Design review of a minibinder against an Lrp/AsnC family transcriptional regulator

The target was an Lrp/AsnC family transcriptional regulator from uncultured Jannaschia sp.

Target sequence: MLDDLDRRLLRLWQAEPEMGPADLAALLDLPAARVTRRIEKLREAGIVRGVRGVIDWAALGYSVEVSLRFQLEKSVPGAFDAFLAAARDVPEVTEIQTFLGRVDVRLVAIARDLAHWQSLYRDRILTLPHIAEIEALMHVATVKTDQSLPI

Starting binder sequence: DLRELIEELDPDDDDYRITVRYYETPDGRRFLFIRLQLKGDDDDDDSDSGKFRQIVVLPLSPDMTDEEIIELAKKVIELLKEMLDLWLAKKRR

All structures and outcomes here were predicted computationally, and none was tested by experiment.

The K51Y/M83S/L86F variant was predicted to be detrimental. In the starting binder, Lys51 lay against target Glu133, near the like-charged Arg102, while Met83 and Leu86 in helix 2 covered target Trp117, Tyr121 and Arg122. The variant could not be placed reliably. Shrinking Met83 may have removed important packing, but the three swaps could not be judged separately.

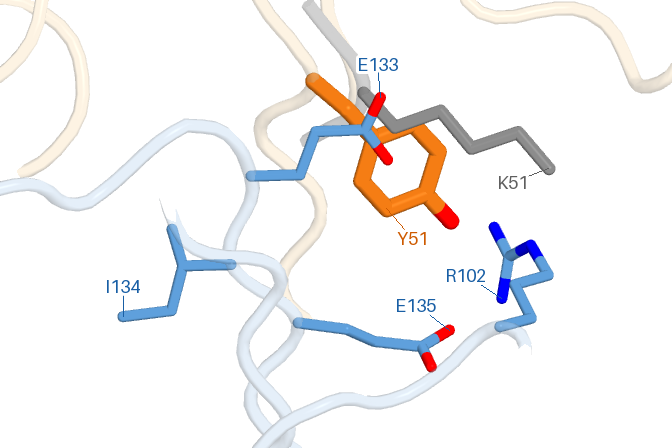
K51Y by target Arg102, Glu133 and Glu135, with the old side chain gray, the new one orange and target residues blue. These views use one predicted model apiece and draw its polar contacts as dashes; the description keeps to bonds found in a majority of the models.

Per the model, I55T probably boosted affinity. In binder strand 3, threonine kept isoleucine's backbone hydrogen bonds to target Ala136 and Met138 and its packing against Leu137. Both residues are beta-branched and suit a strand, and the contacts did not explain the gain. This variant became the parent sequence.

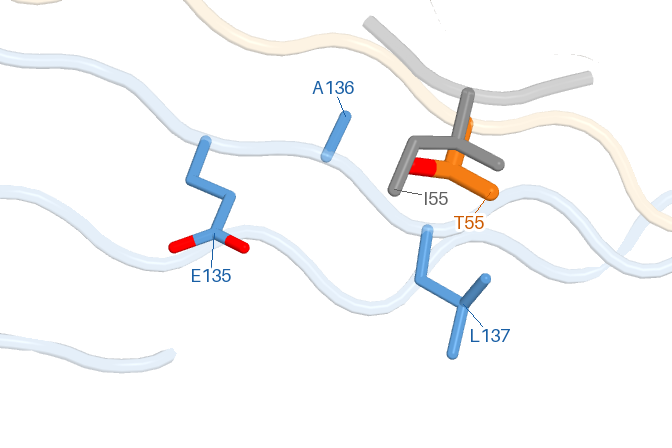
I55T beside target Glu135, Ala136 and Leu137.

In the computational screen, V56I/K90L was predicted to weaken binding. Binder position 56 still touched target Met138, but neighboring Val57 lost its backbone bond to target Val140. In helix 2, Leu90 kept lysine's packing against target Leu126 but could not donate a hydrogen bond to that residue's backbone. Either loss may have mattered, and the parent sequence stayed.

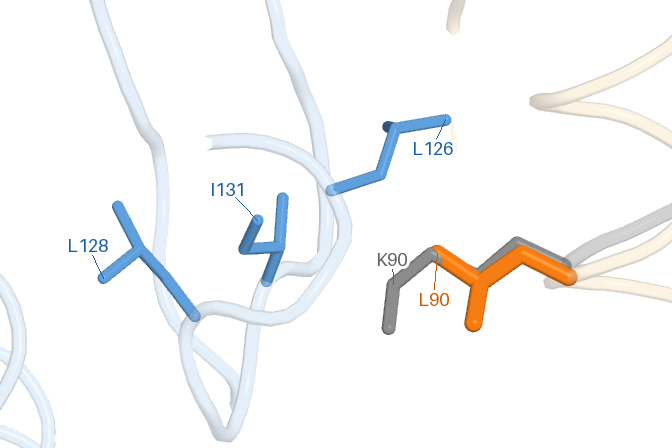
K90L near target Leu126, Leu128 and Ile131.

With L80Y/M83D, predicted binding dropped sharply, and no dependable complex emerged. In binder helix 2, Leu80 had only grazed target Met138, whereas Met83 had rested on target Trp117 and Tyr121. Burying a charge against those rings would probably be costly, though the bulkier Tyr80 may also have interfered.

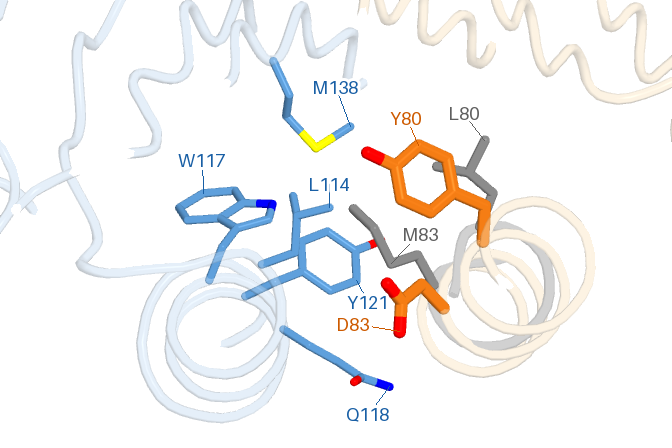
M83D and L80Y overlaid on the earlier pose, near target Leu114, Trp117, Tyr121 and Met138.

The verdict on L72R was a predicted loss. Binder Leu72, in helix 2, had packed against target Leu149, while arginine found no lasting partner. Some contacts appeared elsewhere, but binder Val57 lost its backbone bonds to target Met138 and Val140. Replacing the hydrophobic contact with a charge may have loosened this end of the strand pairing.

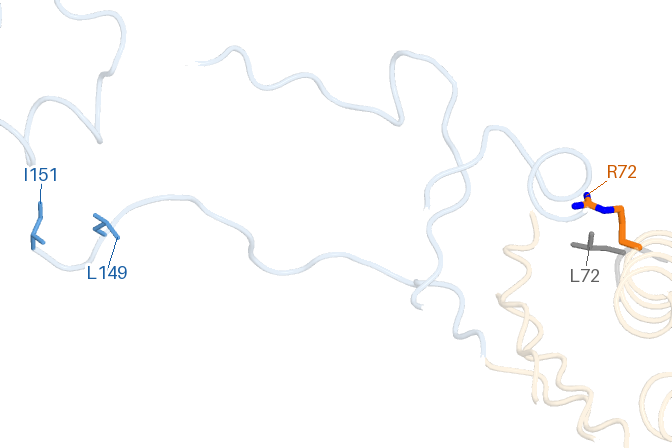
L72R near target Leu149 and Ile151.

According to the model, Q54W probably raised affinity. Gln54, in binder strand 3, had only brushed target Tyr121, Ile134, Ala136 and Met138. Tryptophan packed against all of them and also reached Leu68 and Trp117. Its broad ring apparently filled a hydrophobic pocket between the target's strands and helix that glutamine had left underused. The swap was carried forward.

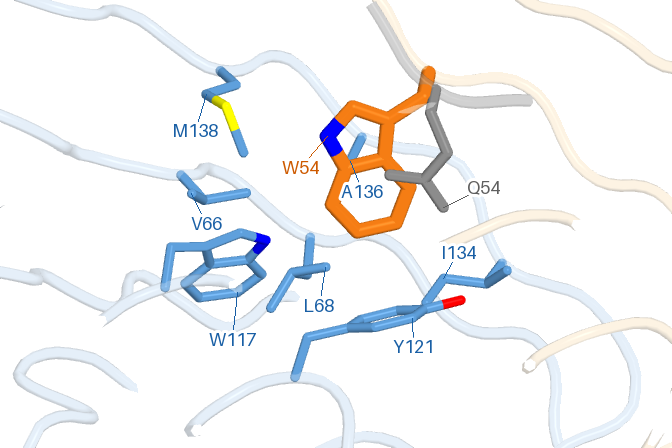
Q54W among target Leu68, Trp117, Tyr121, Ile134, Ala136 and Met138.

The screen predicted stronger binding for D10S/K90Y. Binder loop position 10 made no lasting target contact with either residue. Tyr90 gave up lysine's hydrogen bond to target Leu126 but packed against Leu126 and Ile131 and bonded to the backbone of Leu128, His130 and Ile131. A ring with a polar tip seemed well suited to this loop, although binder Lys91 also gained a salt bridge to target Glu73. Both swaps entered the parent sequence.

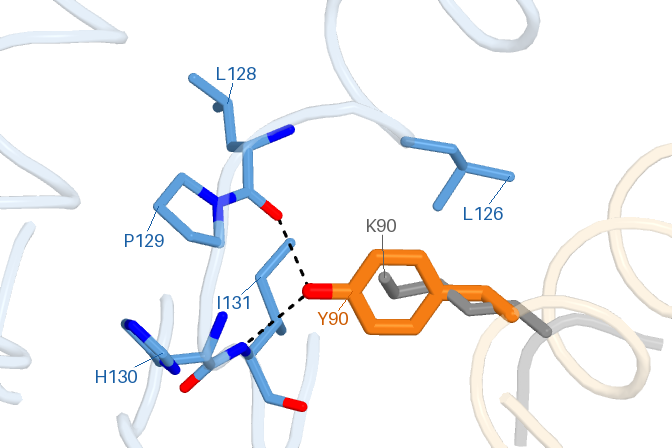
K90Y beside target Leu126, Leu128, His130 and Ile131.

Modelled binding fell with G50S/P59F/Y90H. Binder Ser50, like the loop glycine before it, only skimmed the target. Phe59, in strand 3, gained backbone bonds to target Val140 and Thr142, but His90 contacted only target Leu126, and binder Lys51 and Arg53 lost their backbone bonds to target Ile134. Losses at one end of the interface seemingly outweighed gains at the other.

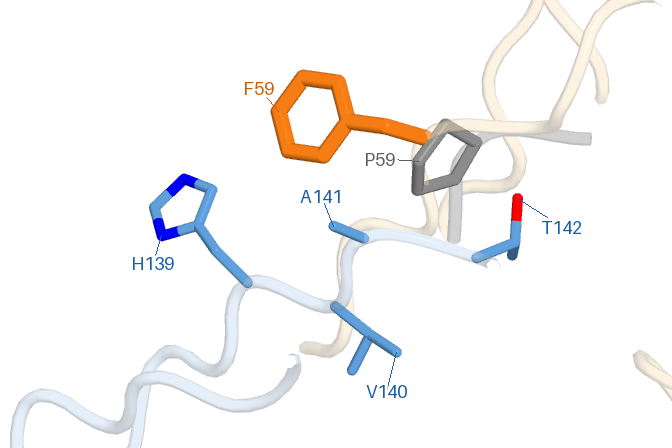
P59F along target His139, Val140, Ala141 and Thr142.

R53Q was judged inconsequential for predicted binding. In binder strand 3, glutamine replaced arginine's salt bridge to target Glu135 with a hydrogen bond and kept the backbone bonds to Ile134 and Ala136. The positive charge therefore seemed dispensable when another polar partner was supplied. The parent sequence retained arginine.

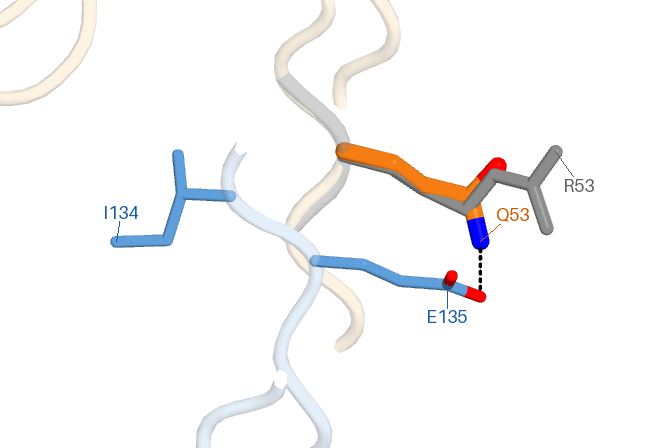
R53Q beside target Ile134 and Glu135.

Per the model, L79F/Y90S probably lowered affinity by a large margin. In binder helix 2, Phe79 kept leucine's contact with target Leu114 but traded Gln118 for Trp117 and Met138. Ser90 touched only target Leu126, losing tyrosine's hydrogen bonds. The binder shifted, and its Trp54 came away from target Ile134 and Met138. Crowding by Phe79 and the shorter reach of Ser90 were both plausible causes.

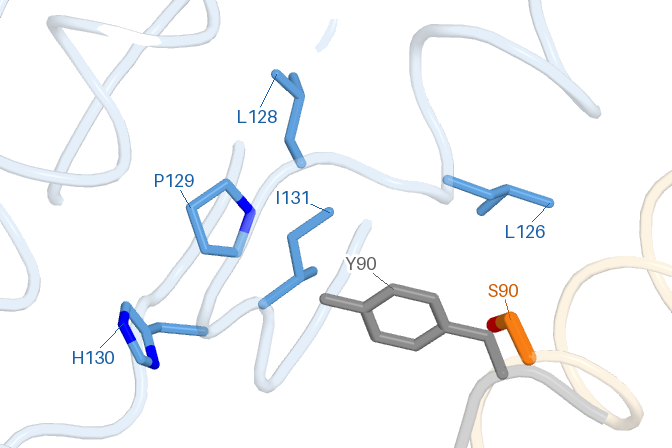
Y90S near target Leu126, Leu128, His130 and Ile131.

In the screen, S49E/S61A/R93F was predicted to weaken binding. These binder loop positions had made only glancing contacts, with target Glu133, Thr142 and Val143, and Leu126, respectively. Afterward only Ala61 still grazed Thr142, and binder Pro59 had left target Val140. Such small changes offered no clear explanation.

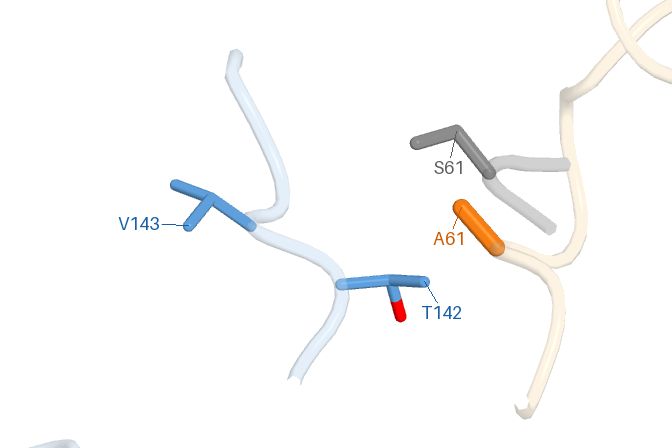
S61A near target Thr142 and Val143.

Predicted binding rose with P11E/P59L/L86W. Binder loop position 11 stayed clear of the target, and Trp86 kept leucine's contact with target Arg122 while losing Tyr121. Unlike proline, Leu59 had a backbone NH to donate, and it formed backbone bonds with target Val140 and Thr142. Binder Ser61 also bonded to Thr142, and binder Asp63 reached target Lys144. The longer strand pairing was a likely contributor, though no swap was isolated, and all three were carried forward.

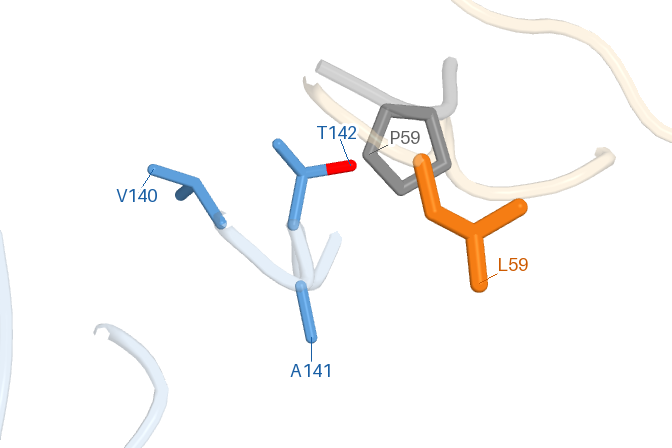
P59L along target Val140, Ala141 and Thr142.

The predicted effect of S61L was negligible. In this binder loop, leucine kept serine's backbone-mediated bond to target Thr142 and added packing against Thr142 and Val143, while binder Asp63 lost touch with target Lys144. The changes may have offset each other, and Ser61 stayed.

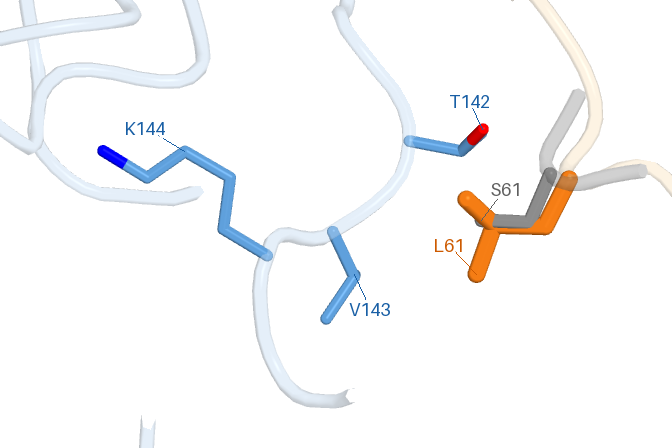
S61L beside target Thr142, Val143 and Lys144.

According to the model, L58V probably did not alter affinity. Both side chains packed against target Val140 from binder strand 3, suggesting that a smaller hydrophobic residue sufficed there. The parent sequence was unchanged.

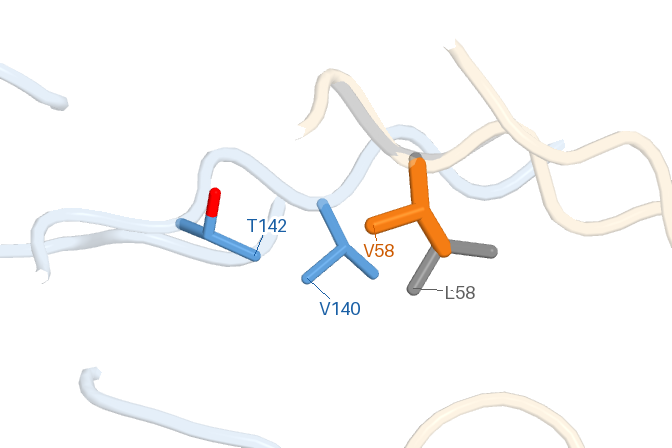
L58V near target Val140 and Thr142.

The screen predicted that D48S/F52W/K91I strengthened binding. In a binder loop, Ser48 brushed target Ala132, where aspartate had made no lasting contact. In strand 3, Trp52 kept phenylalanine's packing against target Ile134 and added a hydrogen bond to Tyr121, which its ring NH made possible. Ile91, in helix 2, gave up lysine's salt bridge to target Glu73 and its bonds to the backbone of Ile131 and Ala132, so these appeared expendable in this combination. All three swaps joined the parent sequence.

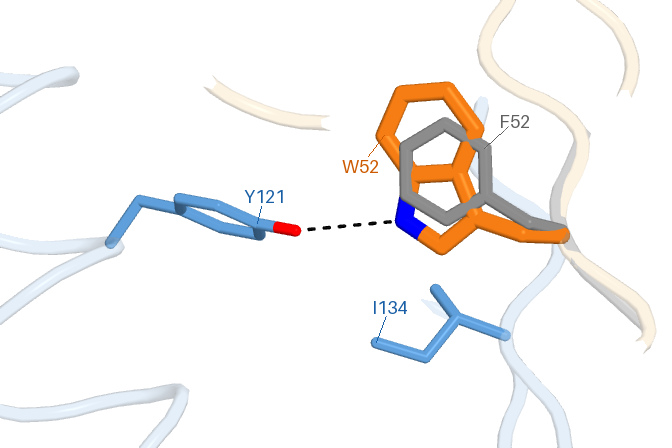
F52W beside target Tyr121 and Ile134.

With L59F/E82P, modelled binding fell steeply, and the binder had no reliable placement. Its Leu59 had paired with target Val140 and Thr142, and its Glu82 had hydrogen-bonded to target Gln118. Phenylalanine at 59 had supported that pairing earlier, so the likelier cause was Pro82, which removed the polar side chain and could have disrupted helix 2.

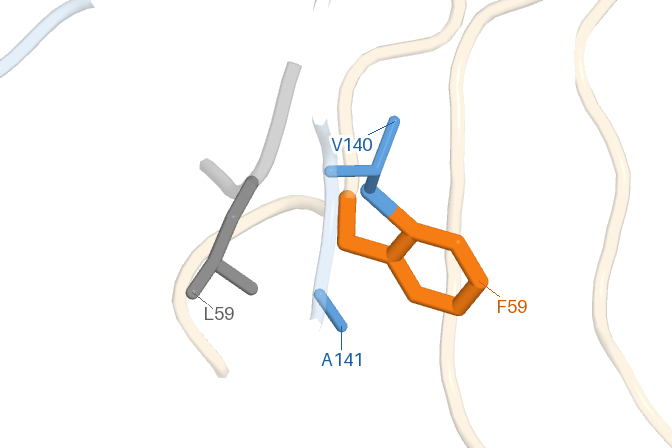
L59F near target Val140 and Ala141.

V56A/D63R was predicted to be detrimental. Binder Ala56 still touched target Met138, though with less hydrophobic surface than valine. Binder Arg63 kept aspartate's loop contact with target Lys144 and added Leu149, but placed a positive charge beside the lysine. Thinner packing or charge repulsion could have been responsible, and neither swap was kept.

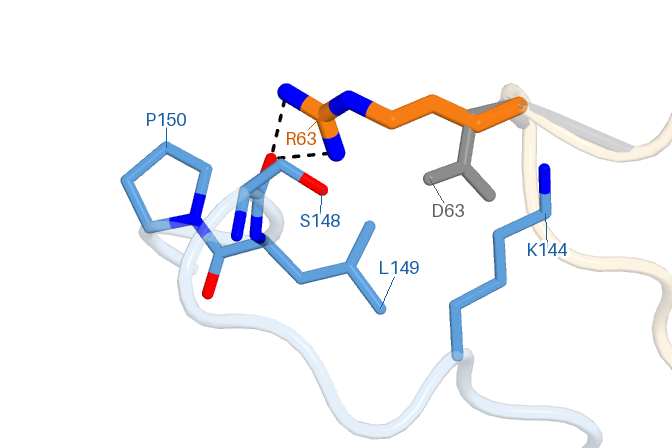
D63R near target Lys144 and Leu149, with the old binder overlaid on the new pose.

Per the model, V57I/K74R probably left affinity about level. In binder strand 3, Ile57 retained valine's backbone bonds to target Met138 and Val140 and its packing against His139, and also reached Met19, Asp23 and Leu137. Position 74, in binder helix 2, stayed off the target. The added contacts brought no evident benefit, and the parent sequence stood.

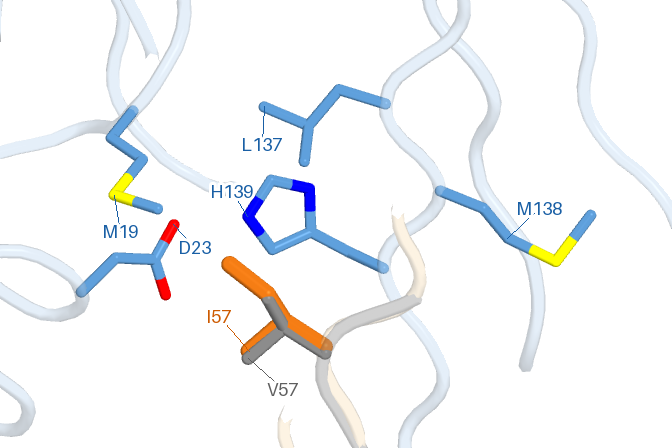
V57I near target Met19, Asp23, Leu137 and His139, with the old binder overlaid on the new pose.

The best design was therefore the D48S/F52W/K91I variant, which also carried D10S/P11E/Q54W/T55 in place of the original residues along with P59L/L86W/K90Y; Thr55 came from the I55T swap. It was predicted to bind far better than the starting binder, with a confidently modelled interface.

Final binder sequence: DLRELIEELSEDDDDYRITVRYYETPDGRRFLFIRLQLKGDDDDDDSSSGKWRWTVVLLLSPDMTDEEIIELAKKVIELLKEMLDWWLAYIRR

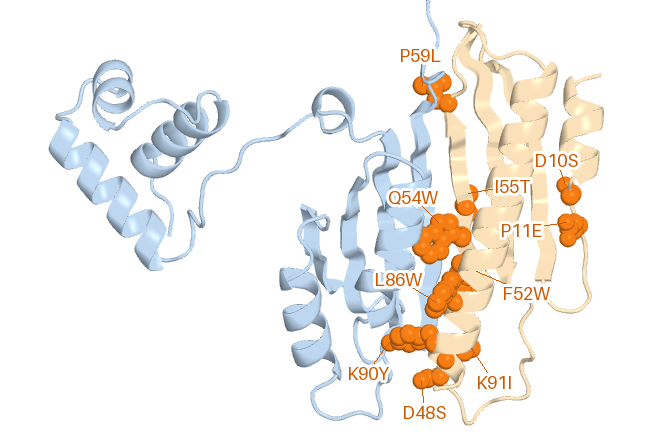
The final complex, with the target pale blue, the binder pale orange and side chains changed from the start as orange spheres.

Overall, the predictions favored a binder that paired its backbone along the target from Ala132 to Thr142, using binder positions 50 to 59, with a residue other than proline at 59. They favored tryptophan at binder position 54, in the pocket around target Trp117, Tyr121 and Met138, and threonine over isoleucine at 55. Position 53 accepted arginine or glutamine opposite target Glu135, and modest hydrophobic residues served at 56 to 58. Aromatics able to hydrogen-bond appeared useful at 52, toward target Tyr121, and at 90, toward the loop from target Leu128 to Ile131, although both arrived with other swaps.

In binder helix 2, the favored design kept Leu79, Met83, Trp86 and Trp87 against the target surface from Leu114 to Ile134, with Glu82 bonded to target Gln118. The predictions argued against arginine at binder position 72 and, less certainly because the swaps came in groups, against small polar or charged residues at 83, proline within the helix and replacing Tyr90. Extra packing at binder positions 57 and 61 brought no predicted gain.